# Stepwise substitutions in a minibinder against a thioesterase superfamily protein

The target was a thioesterase superfamily protein, or possibly one domain of it.

Target sequence: MARPQLQPREDREVFVVPLDVRPEHIDENNHVNNVVYVGWLQDVGTAHWNARFDDETRARWSWIALRHEIDYLRAIEPGATGVVARTWVGDPQGPRFNRYVRIEDAEGRLCAQGLSEWCLVDAQTLRPARIPAEMLGPFTA

Starting binder: GLPPERVLMALEKGQYVFYLPREFLENASEEEDADAVQNIMKLYKKARKEFKKLTTPEEKAQAAKDLAEKLAKQ

Every structure and binding outcome here was computed rather than measured.

## Step 1: M41L

Met41, in the binder's third helix, rested against the target's Ile64 and Leu126. The M41L variant showed greatly reduced predicted binding. It could not be placed confidently on the target, perhaps because shorter, branched leucine cannot match methionine's flexible reach into this hydrophobic patch.

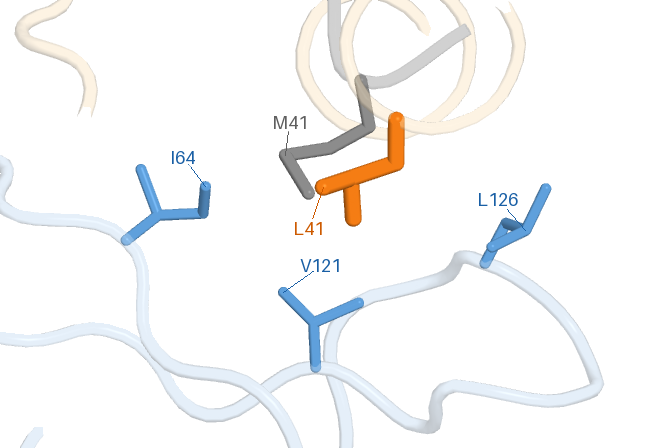
M41L, with the old side chain in gray, the new one in orange, and target Ile64, Val121 and Leu126 in blue. In every panel, a dashed line is a polar contact in that particular model; the discussion ignores those that don't recur across predictions.

## Step 2: A34L

A34L enlarged a third-helix alanine that touched target Pro128. This form was predicted to perform far worse than the incumbent, the best design so far and still the starting sequence. No reliable complex emerged, suggesting little spare room beside the proline ring.

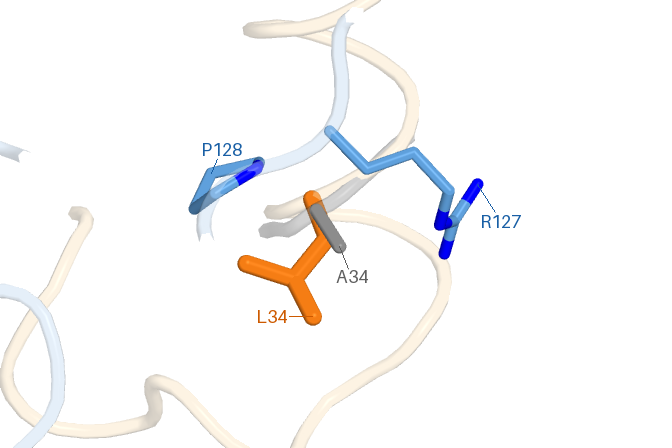
A34L beside target Arg127 and Pro128.

## Step 3: E31W

Binder Glu31, also in the third helix, formed a salt bridge with target Arg127. Following E31W, the target was expected to be bound less well than by the incumbent. Tryptophan found no lasting partner, and contacts shifted along the binder's loop. Losing the charge pair may have mattered in this background.

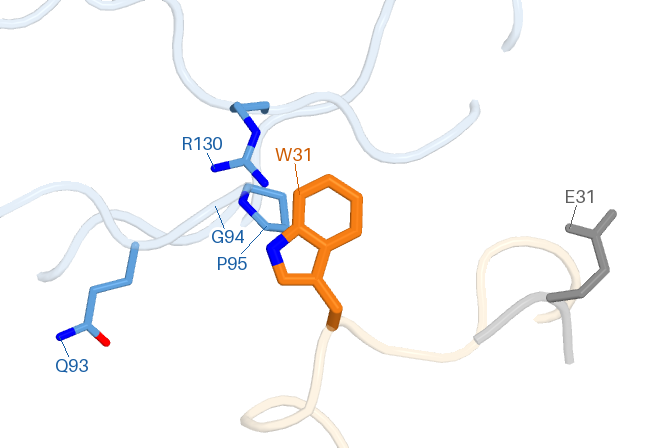
E31W, with the old binder overlaid on the new pose, near target Gln93, Gly94, Pro95 and Arg130.

## Step 4: D35K

One turn along, binder Asp35 also paired with target Arg127. The D35K variant showed essentially unchanged predicted binding. Lysine only grazed the arginine, and binder Tyr16 and Gln38 lost hydrogen bonds to the target. The salt bridge seemed dispensable, but the substitution was not kept.

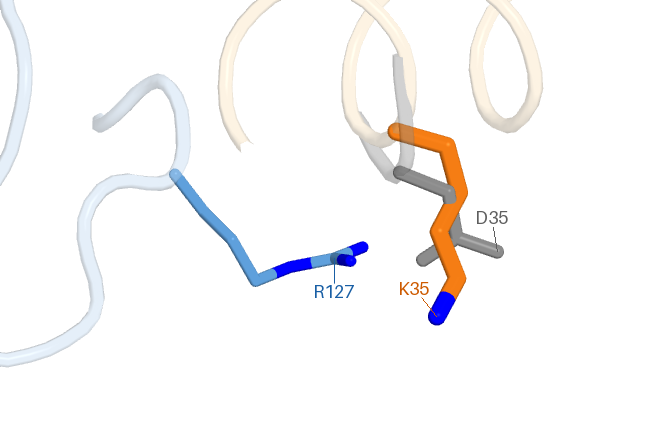
D35K beside target Arg127.

## Step 5: A34Y

A34Y put an aromatic ring where the binder's alanine met target Pro128. In the prediction, this form performed far worse than the incumbent. Like leucine, tyrosine left no dependable binding pose, strengthening the inference that this position needs a small residue.

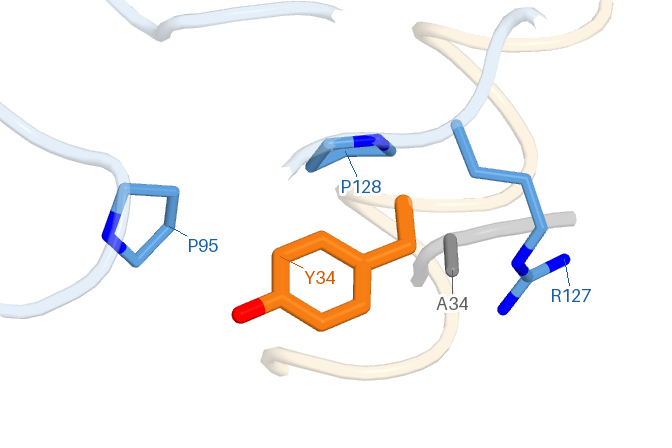
A34Y near target Pro95, Arg127 and Pro128.

## Step 6: Q38W/K45V

In the binder's third helix, Gln38 lay against target Leu126 and Arg127, hydrogen bonding to that arginine and the Thr125 backbone. Binder Lys45 just brushed target Leu126. Following Q38W/K45V, modelled binding was far weaker than the incumbent's, with no trustworthy pose. Losing glutamine's hydrogen bonds is a plausible cause, but neither substitution was tested alone.

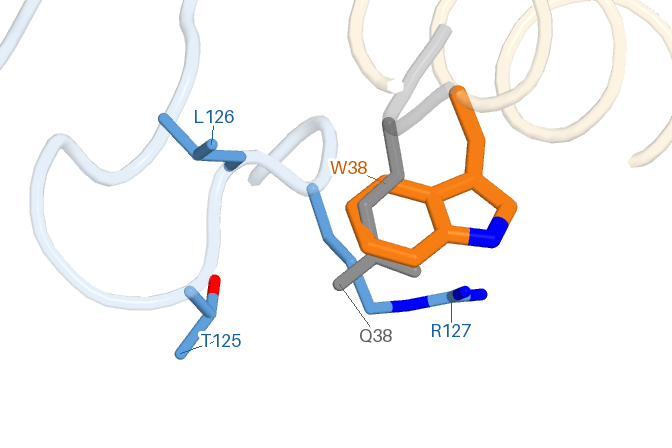
Q38W beside target Thr125, Leu126 and Arg127.

## Step 7: F24G

Phe24, in the binder's second helix, made only glancing contact with target Leu66 and Arg96. The F24G variant showed about the same computed binding, so the starting design stayed. Glycine made no persistent contact, and the ring had apparently contributed little.

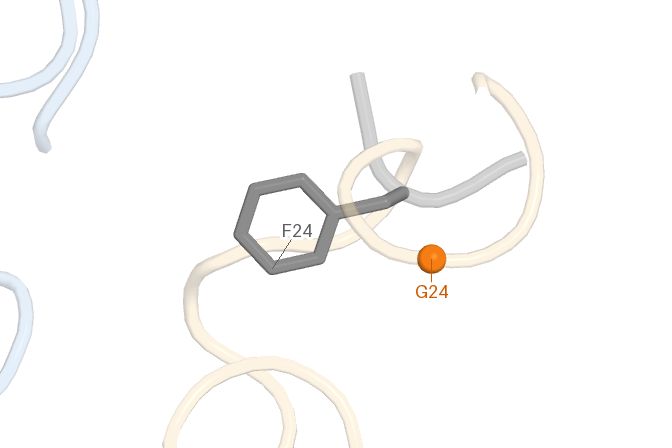
F24G, with the old binder overlaid on the new pose and no target residue close enough to draw.

## Step 8: F18A

F18A trimmed a binder loop residue that touched target Ile64 and Leu66 and shared a backbone hydrogen bond with Ala65. This form was predicted to perform far better than the incumbent and replaced it.

Alanine kept the backbone bond and the Ile64 contact. Binder Gln15 now reached target Gln42 and Asp43, and binder Asp33 paired with target Arg96, although binder Val17 lost contacts. Removing the ring may have let the binder settle more favorably against the target's strand.

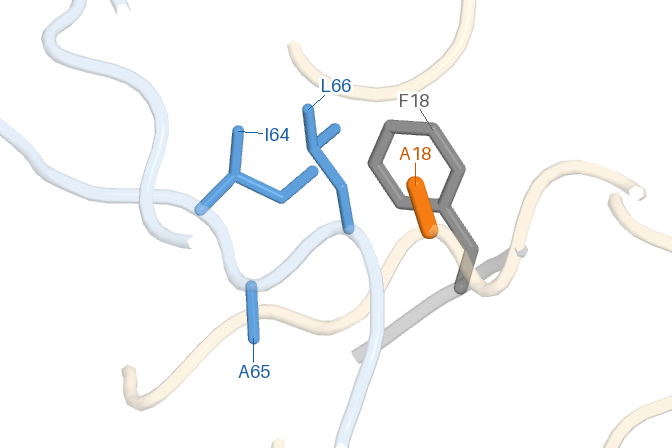
F18A beside target Ile64, Ala65 and Leu66.

## Step 9: Q15F

Gln15, in the same binder loop, touched target Gln42 and hydrogen bonded to Asp43 and Thr46. Following Q15F, the target was expected to be held less well than by the new incumbent. Phenylalanine met target Thr46, Trp49 and Trp63, but that packing probably failed to repay the lost hydrogen bonds.

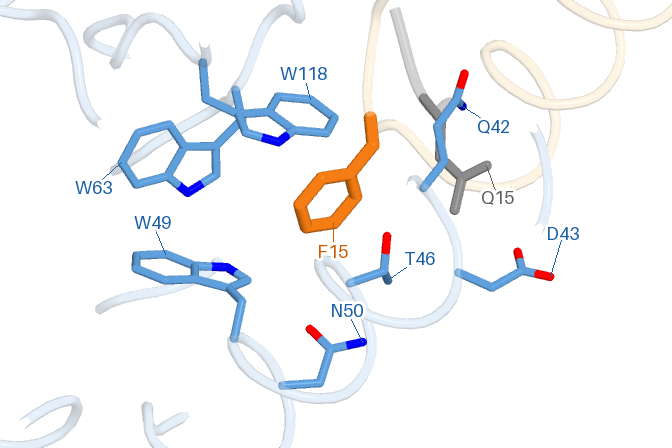
Q15F among target residues including Gln42, Asp43, Thr46, Trp49 and Trp63.

## Step 10: D33F

Asp33, in the binder's third helix, held the salt bridge to target Arg96. The D33F variant showed improved predicted binding and became the incumbent. The ring nestled among target Leu66, Arg96, Cys119 and Pro128. Covering this largely nonpolar patch was likely worth more than the charge pair.

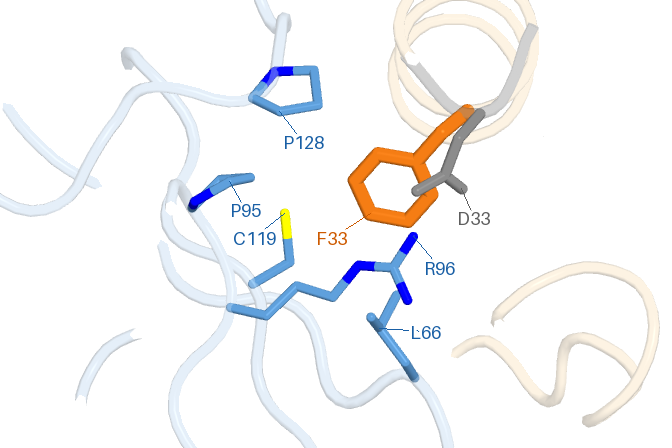
D33F among target Leu66, Pro95, Arg96, Cys119 and Pro128.

## Step 11: F33Y

F33Y added a hydroxyl to the binder's ring in that patch. This form performed on a par with the incumbent in the prediction, and phenylalanine stayed. Tyrosine touched the same target residues, suggesting that the ring did the work.

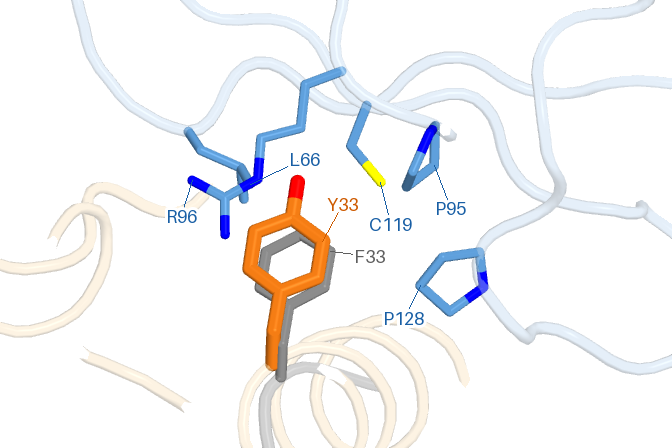
F33Y among target Leu66, Pro95, Arg96, Cys119 and Pro128.

## Step 12: R6I/Y19E

Arg6, in the binder's first helix, leaned on target Val35 and Val38, while the binder loop's Tyr19 contacted target Arg67 and His68. Following R6I/Y19E, the target was predicted to be bound better than by the incumbent, and both substitutions were carried forward.

Isoleucine retained the valine contacts, whereas glutamate merely skimmed target Leu66. Binder Met9, Val17 and Leu20 gained packing. A hydrophobic residue plausibly suits the valines better than arginine does, but the gain cannot be assigned to either substitution alone.

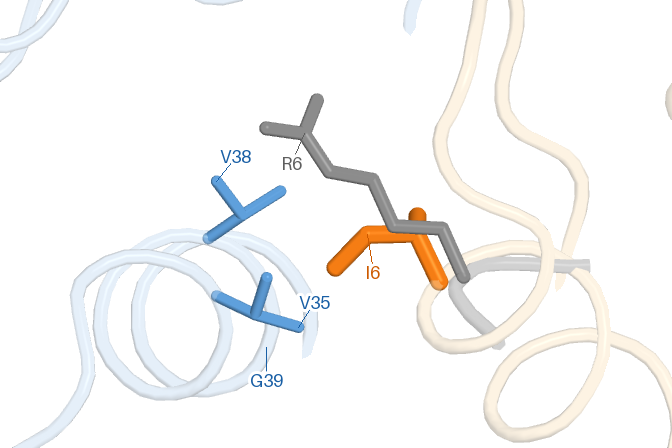
R6I beside target Val35, Val38 and Gly39.

## Step 13: E19R

E19R reversed the charge of binder Glu19, which scarcely reached target Leu66. The variant showed essentially unchanged modelled binding and was not adopted. Arginine made equally faint contact, so charge seemed unimportant here.

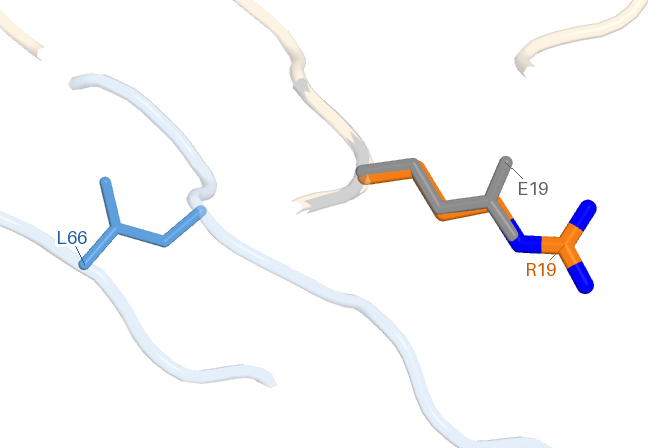
E19R near target Leu66.

## Step 14: K42M

K42M replaced a third-helix lysine that lightly touched target Leu126. This form was computed to perform about as well as the incumbent, which stayed. Methionine also only brushed the leucine, probably too peripheral for its hydrophobicity to help.

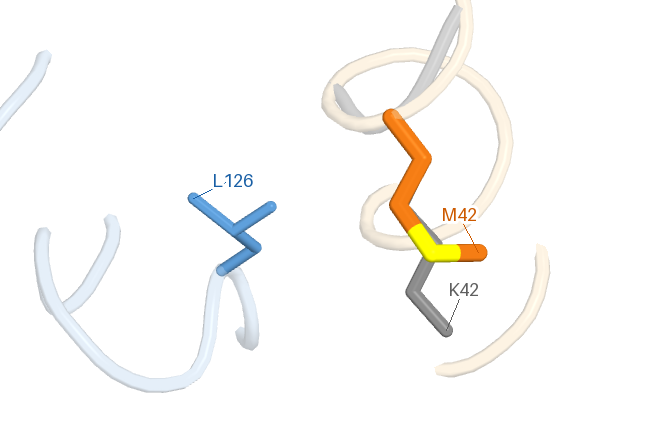
K42M near target Leu126.

## Step 15: F33D

Binder Phe33 covered target Leu66, Arg96, Cys119 and Pro128. Following the reversion F33D, expected binding was weaker than the incumbent's. Aspartate recovered the Arg96 salt bridge but gave up the packing, again suggesting that this site rewards a ring over a charge.

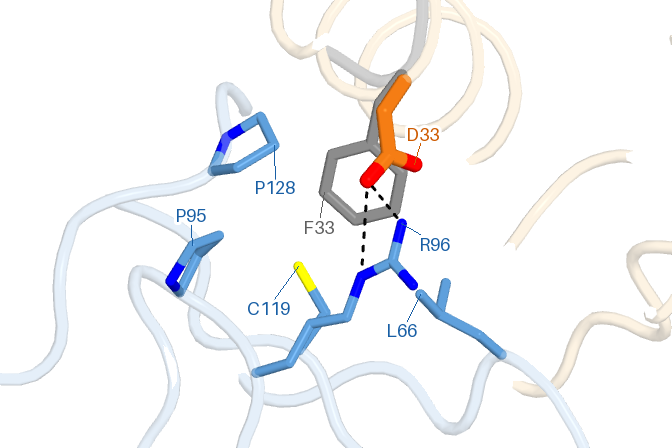
F33D among target Leu66, Pro95, Arg96, Cys119 and Pro128.

## Step 16: E31W

Binder Glu31 still paired with target Arg127 in the incumbent. The E31W variant showed about the same predicted binding and was not kept. Tryptophan grazed the arginine, and binder Asp35 lost its salt bridge too. This substitution had hurt in step 3, so contacts gained since then may have made these charge pairs less important.

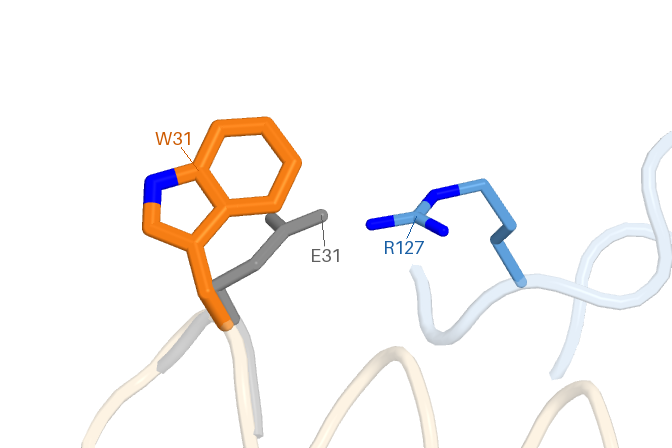
E31W beside target Arg127.

## Step 17: V37W

V37W enlarged a third-helix valine that sat against target Pro128. This form was predicted to perform far worse than the incumbent. Its placement on the target was uncertain, as with the larger residues at binder position 34, and crowding is the likely reason.

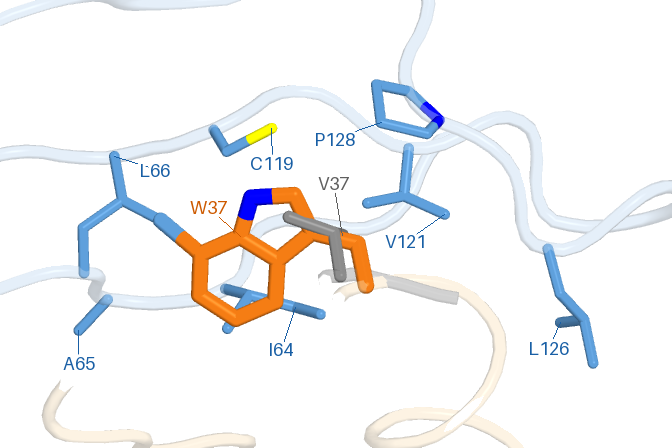
V37W among target residues including Ile64, Leu66, Cys119, Val121 and Pro128.

## Step 18: E31H/F33P

Binder Glu31 paired with target Arg127, and binder Phe33 occupied the patch around target Leu66 and Pro128. Following E31H/F33P, the target was expected to be bound less well than by the incumbent. Neither new residue kept a stable contact. Losing the ring, losing the salt bridge or straining the helix with proline could each have contributed.

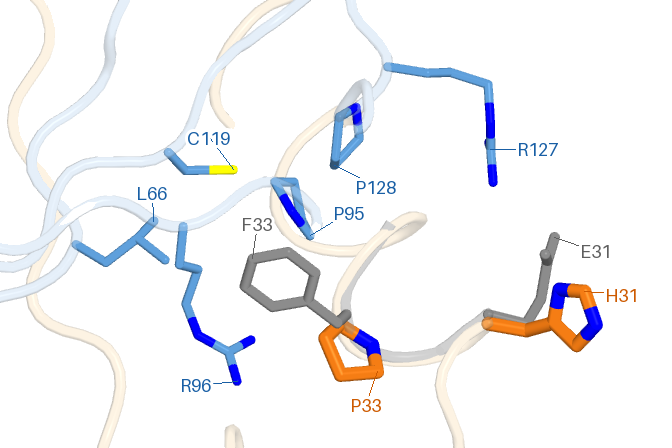
E31H/F33P near target Leu66, Arg96, Cys119, Arg127 and Pro128.

## The resulting design: R6I/F18A/Y19E/D33F

The incumbent from step 12 ranked best overall. It had a confidently modelled interface and was predicted to bind far better than the start.

Final binder: GLPPEIVLMALEKGQYVAELPREFLENASEEEFADAVQNIMKLYKKARKEFKKLTTPEEKAQAAKDLAEKLAKQ

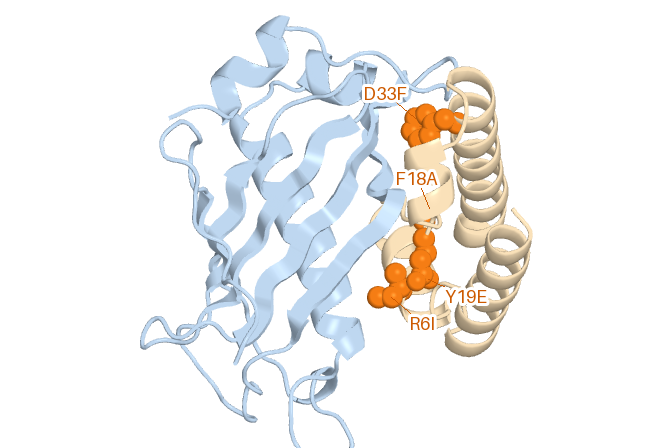
The final complex, with the target in pale blue, the binder in pale orange and side chains that differ from the start as orange spheres.

## What this target wants from a binder

The predictions favored a binder loop that hydrogen bonds through its backbone to the target strand at Ala65 and Leu66. Within that loop, position 18 did much better with alanine than phenylalanine, and position 15 preferred polar glutamine facing target Gln42 and Asp43. In the binder's first helix, Ile6 met target Val35 and Val38, though its benefit was seen only together with Y19E.

Along the binder's third helix, the predictions favored an aromatic ring at 33, compact Ala34 and Val37 against target Pro128, and flexible Met41 against target Ile64 and Leu126. Hydrogen-bonding Gln38 in the binder is probably worth keeping too. Binder positions 19, 24, 35 and 42 tolerated the single substitutions tried, while the value of Glu31 depended on the background.

The changes to avoid, by these predictions, are bulk at binder positions 18, 34 and 37, phenylalanine at 15, leucine at 41 and loss of the ring at 33.